Side-chain edits in a nanobody designed against ribonuclease VapC

The target is ribonuclease VapC from an Actinomycetes bacterium.

Target sequence: MTCVIDASLMVSYLIRDENSDLADPIVWNQATTVSHVPSLWLYEIASAFRLAELRKRITEEDTQIAMQGLKIMMVDHHHPSTESILEISRQTGLTVYDASYIALCLRDDLPLATLDKKLRSAAIELGIKVLV

Starting nanobody, numbered sequentially along the chain: QVQLQESGGGLVQAGGSLRLSCAASGRTSSIFDMGWFRQAPGTEREFVAAIRWSRGWTYYADSVKGRFTISIDKAKNTVYLQMNSLKPEDTAVYYCAARSTDRDPDQPAYWGQGTQVTVSS

The two are predicted to dock like this:
Amino acid sequence: MTCVIDASLMVSYLIRDENSDLADPIVWNQATTVSHVPSLWLYEIASAFRLAELRKRITEEDTQIAMQGLKIMMVDHHHPSTESILEISRQTGLTVYDASYIALCLRDDLPLATLDKKLRSAAIELGIKVLV
Amino acid sequence: QVQLQESGGGLVQAGGSLRLSCAASGRTSSIFDMGWFRQAPGTEREFVAAIRWSRGWTYYADSVKGRFTISIDKAKNTVYLQMNSLKPEDTAVYYCAARSTDRDPDQPAYWGQGTQVTVSS
Repeated sequence: MTCVIDASLMVSYLIRDENSDLADPIVWNQATTVSHVPSLWLYEIASAFRLAELRKRITEEDTQIAMQGLKIMMVDHHHPSTESILEISRQTGLTVYDASYIALCLRDDLPLATLDKKLRSAAIELGIKVLV
Repeated sequence: QVQLQESGGGLVQAGGSLRLSCAASGRTSSIFDMGWFRQAPGTEREFVAAIRWSRGWTYYADSVKGRFTISIDKAKNTVYLQMNSLKPEDTAVYYCAARSTDRDPDQPAYWGQGTQVTVSS
């Protein structure tokens, strides 16, 4: 099933954390389809890897392996309008970064894959199907 | 580019155990992770367990956690699924899958042909 995929869910798949058991089956279910992401998605992933390194949760070798894991995904990057992102941020109270996921879901009529409770709640309130 | 062959399925009584094997061949140096899925008649294929090739990190569906163990033998390019405390609802065709960092663009994952597991009450 094609969907918008949250960077934090992808990070839980790529490096081990407390959510990996929930993230892994979702990412495996994307193995047959293209995943859709907003333009900042790769920056969010890189930031999460670097933070994990600084906190000593992973080594630089772990990051290299995780970066190779991004190659297993078929991913399309999108640029929802700044106007739509701002409108959604005001309506939902989400950060503009989180609102970009909602904006993409609404623009292209796509479900959202996320483990983030605030993002999930906002998506449901706006009629977006959530896959977790 | 990666070929997968499952073995070890069969008929077992409830409470029993089976060990499935999945041997990988072809371009195995690029395998990122491998996993097991299952499909019972009239249902969708469901995730069972996966293991990360390089670090051995394991992931399990809630329905099998504590009963199934996935493991890897890198020297043989083989993944195993040890299934203990089997229940009739574990009856399914079990499929091995692999994902590769060097995949063909139109090949999101490689799949085996499946092995039948039947758990009688």

All structures and changes in binding described here are computed predictions, not measurements.

Following R52H, S54M and R99K, the first mutant is predicted to bind less tightly than the starting design, which remains the incumbent. In CDR2, H52 loses the hydrogen bonds arginine makes to the backbone of target Y13 and L14, and M54 finds no stable partner. In CDR3, K99 still bonds to target Y13 but not to the backbone of target V27. The lost bonds plausibly account for the decline.

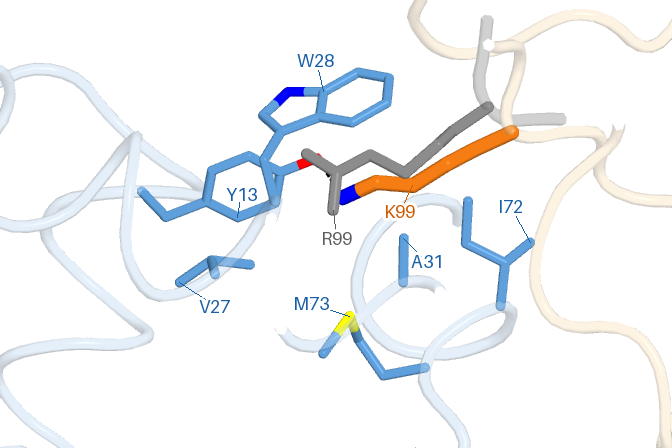
R99K near target Y13, V27, W28 and I72, with the old side chain gray, the new one orange and target residues blue. The close-ups each come from a single predicted structure, whose polar contacts are dashed; the text goes by what most predictions agree on, which may be fewer bonds.

The mutant carrying R99L, P105S and Q107T, all in CDR3, is judged highly beneficial in the prediction and becomes the incumbent. L99 gives up arginine's hydrogen bonds but stays against target W28 and I72. S105 loses a faint contact with target M74, and T107 grazes target T32. Leucine may suit this hydrophobic site because it spares the cost of burying a charge, although the edits are not tested separately.

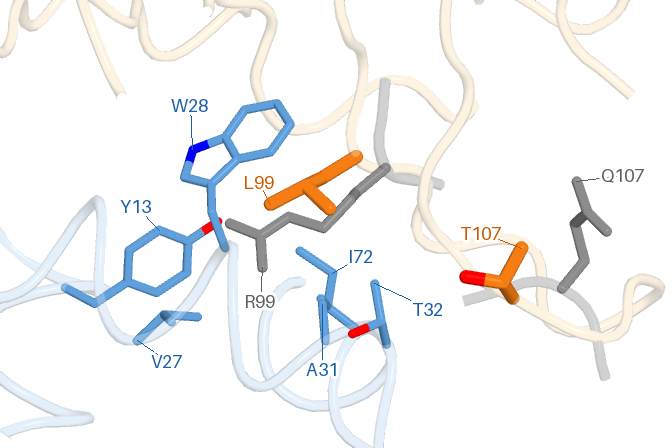
R99L and Q107T beside target Y13, W28, T32 and I72.

In this binder, L99I and S100Y sharply reduce predicted binding. I99 meets the same target residues as leucine, W28 and I72, and Y100, like serine, only brushes I72. Elsewhere, binder Y60 loses its backbone hydrogen bond to target D21. The contacts hardly explain so large a drop; isoleucine's branching or tyrosine's bulk may strain the loop.

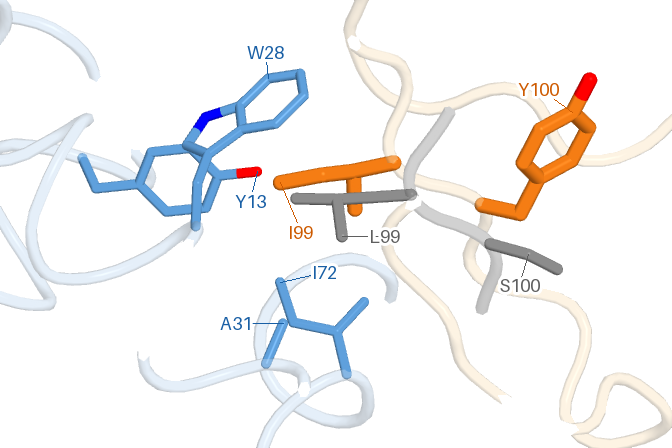
L99I and S100Y beside target W28 and I72.

The binder with T58L and R103K is expected to roughly match the incumbent, which is retained. CDR2 position 58 bonds to target R16 through its backbone, which leucine does equally well. K103 loses arginine's contacts with target K71, including a hydrogen bond, suggesting that these contribute little.

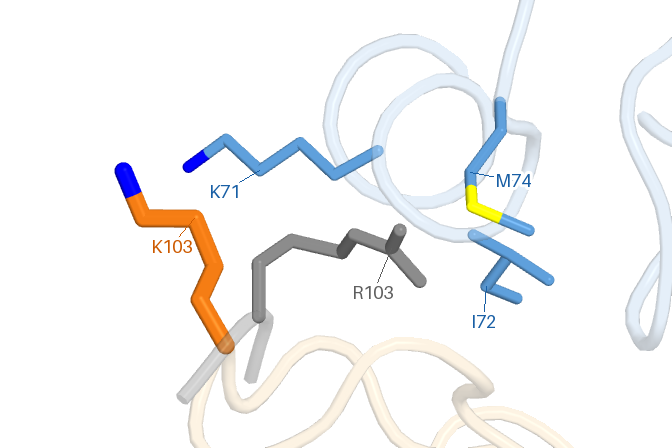
R103K near target K71, I72 and M74.

The next change is R55W with L99Y, and the modelled hold on the target is far looser. In CDR2, W55 trades a salt bridge with target D62 for contact with target I65. Y99 reaches target A31 as well as W28 and I72, but the bond from binder Y60 to target D21 disappears. The larger rings may push the binder out of its best fit.

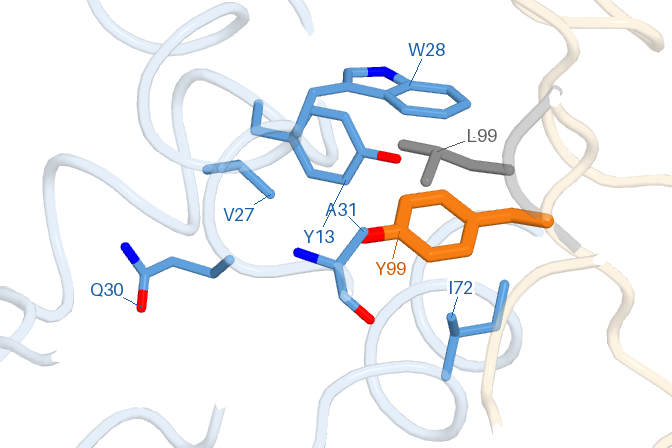
L99Y among target W28, A31 and I72.

Following T58N and A109F, the binder is expected to bind less tightly than the incumbent. N58 preserves the backbone bond to target R16, and F109 in CDR3 rests against target W28 and T32, where alanine only skims T32. The contacts, which if anything improve, do not explain the loss.

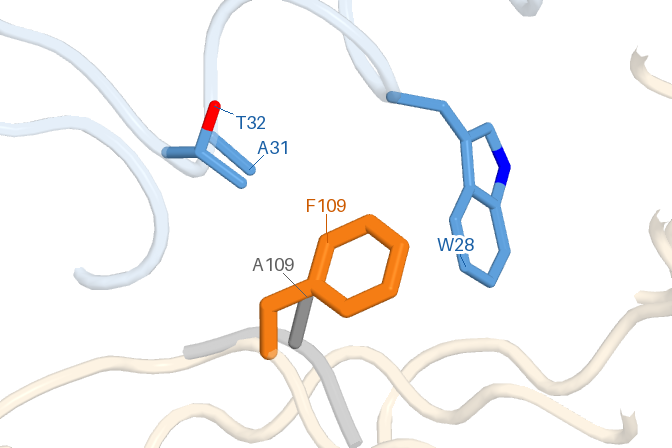
A109F beside target W28, A31 and T32.

For the mutant with T58H and A97R, the computed verdict is detrimental. H58 loses the backbone bond to target R16, and the bond from binder Y60 to target D21 goes too. R97, at the base of CDR3, contacts target W28 as alanine does, but brings a charge beside the ring without gaining a salt bridge. Either edit could be responsible.

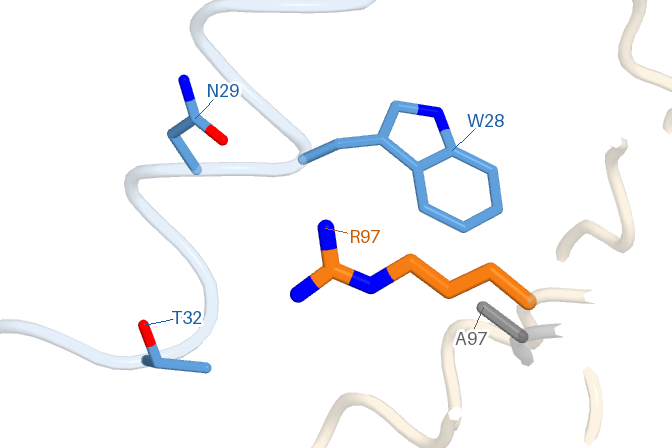
A97R near target W28, N29 and T32.

In this binder, D33E and S54V boost predicted binding, and the mutant becomes the incumbent. One methylene longer than aspartate, E33 in CDR1 hydrogen-bonds to target W28 as well as Y13. It remains near the like charge of target D24, but binder R52 now forms a salt bridge with D24 and leans on Y13. V54 presents a nonpolar surface to target I65 in place of a hydroxyl. The fuller polar network and better hydrophobic match may both help.

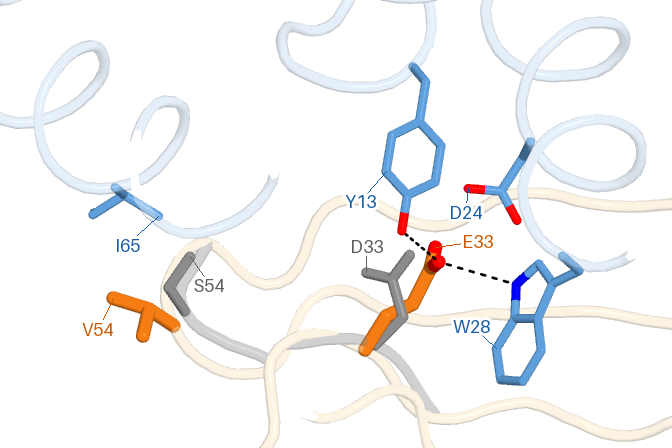
D33E and S54V with target Y13, D24, W28 and I65.

The binder with A98P and S100A is predicted to fall far short of the incumbent. The original CDR3 residues lie only lightly against target W28 and I72, respectively, yet the mutant cannot be placed reliably on the target, so its contacts are unknown. Proline may distort the backbone next to binder L99.

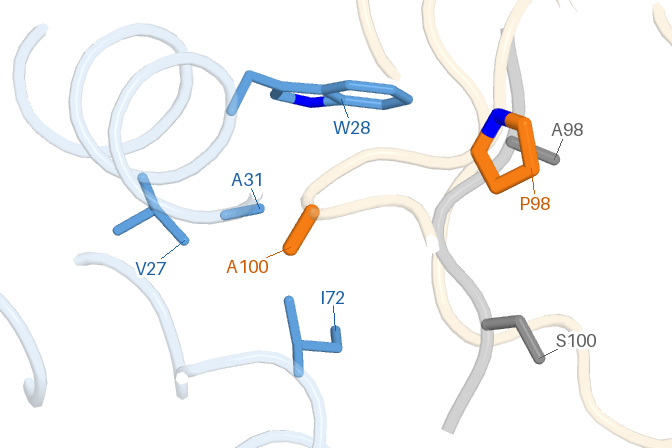
A98P and S100A, laid onto the earlier design's pose, near target W28 and I72.

With the change to F32I and Y59H, the computed hold is looser. In CDR1, I32 keeps target G69 and I72 and adds Q68, but loses the ring's contacts with Y13 and I65. In CDR2, H59 gains a hydrogen bond to target D21 while leaving R16. Binder L99 also loses touch with target I72. The smaller side chains probably cover the surface less well.

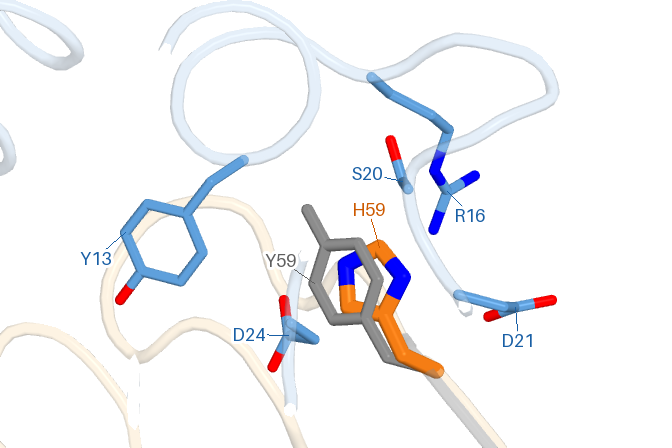
Y59H near target R16, S20, D21 and D24.

Following A97L and P108S, the binder should, by prediction, bind about as tightly as the incumbent, which stays. L97 lies against target W28 as alanine does. In CDR3, S108 adds hydrogen bonds to the backbone of target A31 and I72, where proline makes nonpolar contact. These bonds may merely repay the loss of bound water and of proline's rigidity.

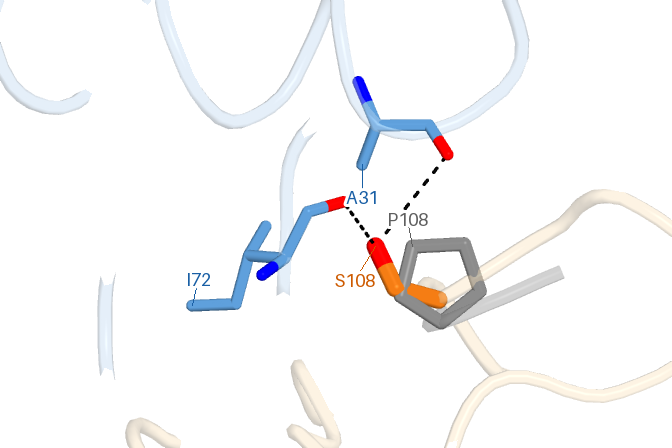
P108S beside target A31 and I72.

The mutant combining E33D, V54S and T101V is assessed as detrimental to predicted binding. The first two edits are reversions: D33 no longer bonds to target W28, S54 scarcely reaches target I65, and binder R52 loses its salt bridge with target D24. In CDR3, V101 exchanges target Q68 and K71 for I72. This supports the value of the E33 and V54 pair, though the third edit clouds the comparison.

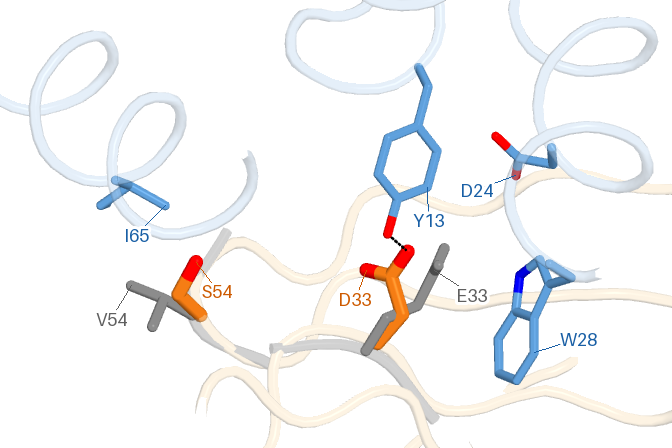
E33D and V54S with target Y13, D24, W28 and I65.

In this binder, R55L and T101I strengthen modelled binding, giving a new incumbent. L55 abandons the salt bridge with target D62 and instead nestles against D62, I65 and A66. I101 keeps threonine's contacts with target Q68 and K71 and adds I72. Both edits put medium-sized aliphatic groups on the same target helix, where buried nonpolar surface seems to outweigh the lost charge pair.

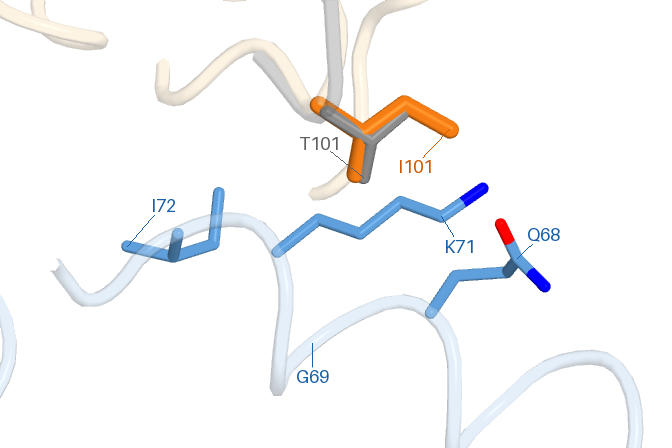
T101I against target Q68, K71 and I72.

The binder with L55G and R103E is predicted to underperform the incumbent. Glycine has no side chain to cover target D62, I65 and A66, and binder R52 loses its salt bridge with target D24. E103, despite its complementary charge, only grazes target K71. As R103 is itself marginal here, removing the leucine is the likelier cause.

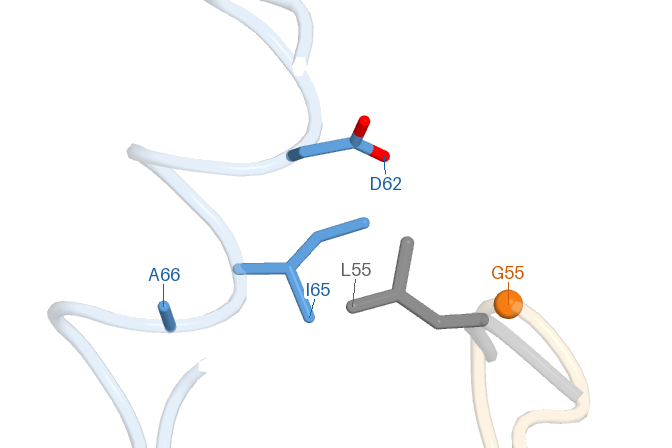
L55G near target D62, I65 and A66.

Here the change is G35W with P108W, and the expected hold is much looser. G35 in CDR1 sits just within reach of target W28, and P108 rests on target A31 and I72. No credible binding arrangement emerges for the mutant, perhaps because tryptophan is too large for one or both spaces.

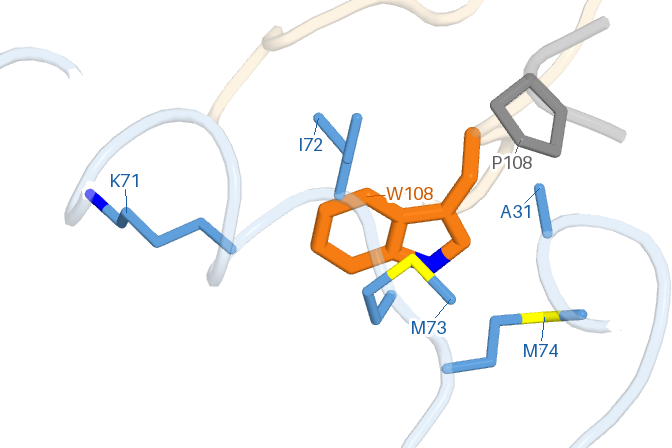
P108W near target A31, K71, I72 and M74.

Following F32Y and G35S, the binder is computed to bind less tightly than the incumbent. Y32 keeps phenylalanine's contacts and adds a hydrogen bond to the backbone of target A66, while S35 bonds to target W28. However, binder E33 loses its nonpolar contact with W28, and binder R52 and Y59 lose their interactions with target D24. The new hydroxyls may disturb more than they add.

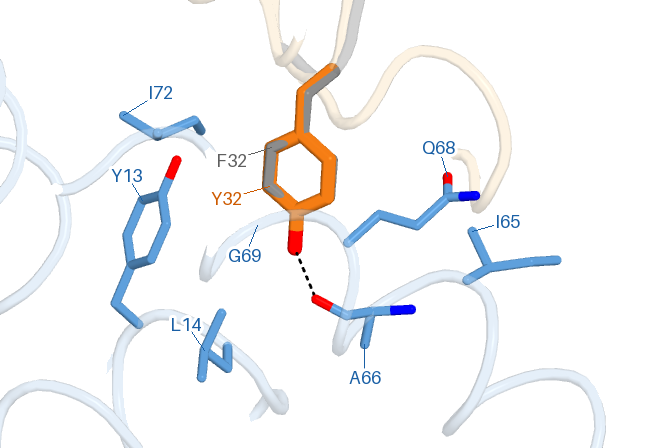
F32Y among target Y13, A66, Q68, G69 and I72.

The best design overall carries D33E, S54V, R55L, R99L, T101I, P105S and Q107T. It has a confidently modelled interface and is predicted to bind far better than the starting nanobody.

Final sequence: QVQLQESGGGLVQAGGSLRLSCAASGRTSSIFEMGWFRQAPGTEREFVAAIRWVLGWTYYADSVKGRFTISIDKAKNTVYLQMNSLKPEDTAVYYCAALSIDRDSDTPAYWGQGTQVTVSS

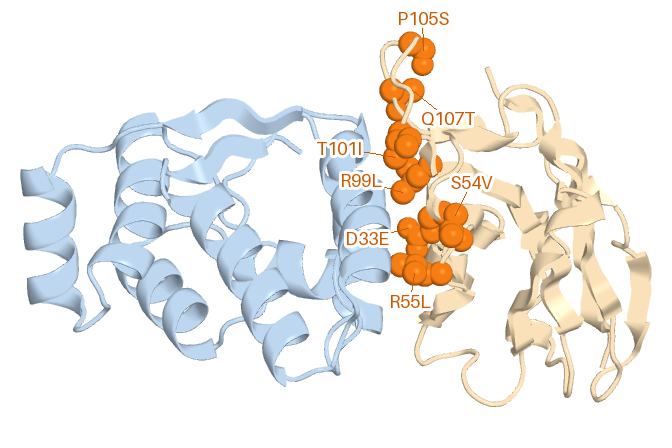
The final complex, with the target pale blue, the binder pale orange and side chains that differ from the start as orange spheres.

The predictions favor a binder that covers target W28 and the helix from D62 to I72 with well-fitted nonpolar side chains. On the binder, that means leucine at 99 against W28 and I72, phenylalanine at 32 spanning Y13 and the helix, and aliphatic residues along the helix at 54, 55 and 101, with framework F37 also meeting W28. Among polar groups, they favor glutamate at 33, bonded to target Y13 and W28, and arginine at 52, paired with target D24. Binder W57, T58, Y59, Y60 and K65 hold the target's stretch from I15 to D24, while position 103 appears to matter little.

Because the edits come in groups, the cautions are inferences. The predictions disfavor mutants with bulky rings at binder positions 35, 99, 100, 108 or 109, proline at 98, arginine at 97 or glycine at 55. They also give little reward for extra hydrogen bonds as such, particularly when these come at the expense of the interactions around target W28 and D24.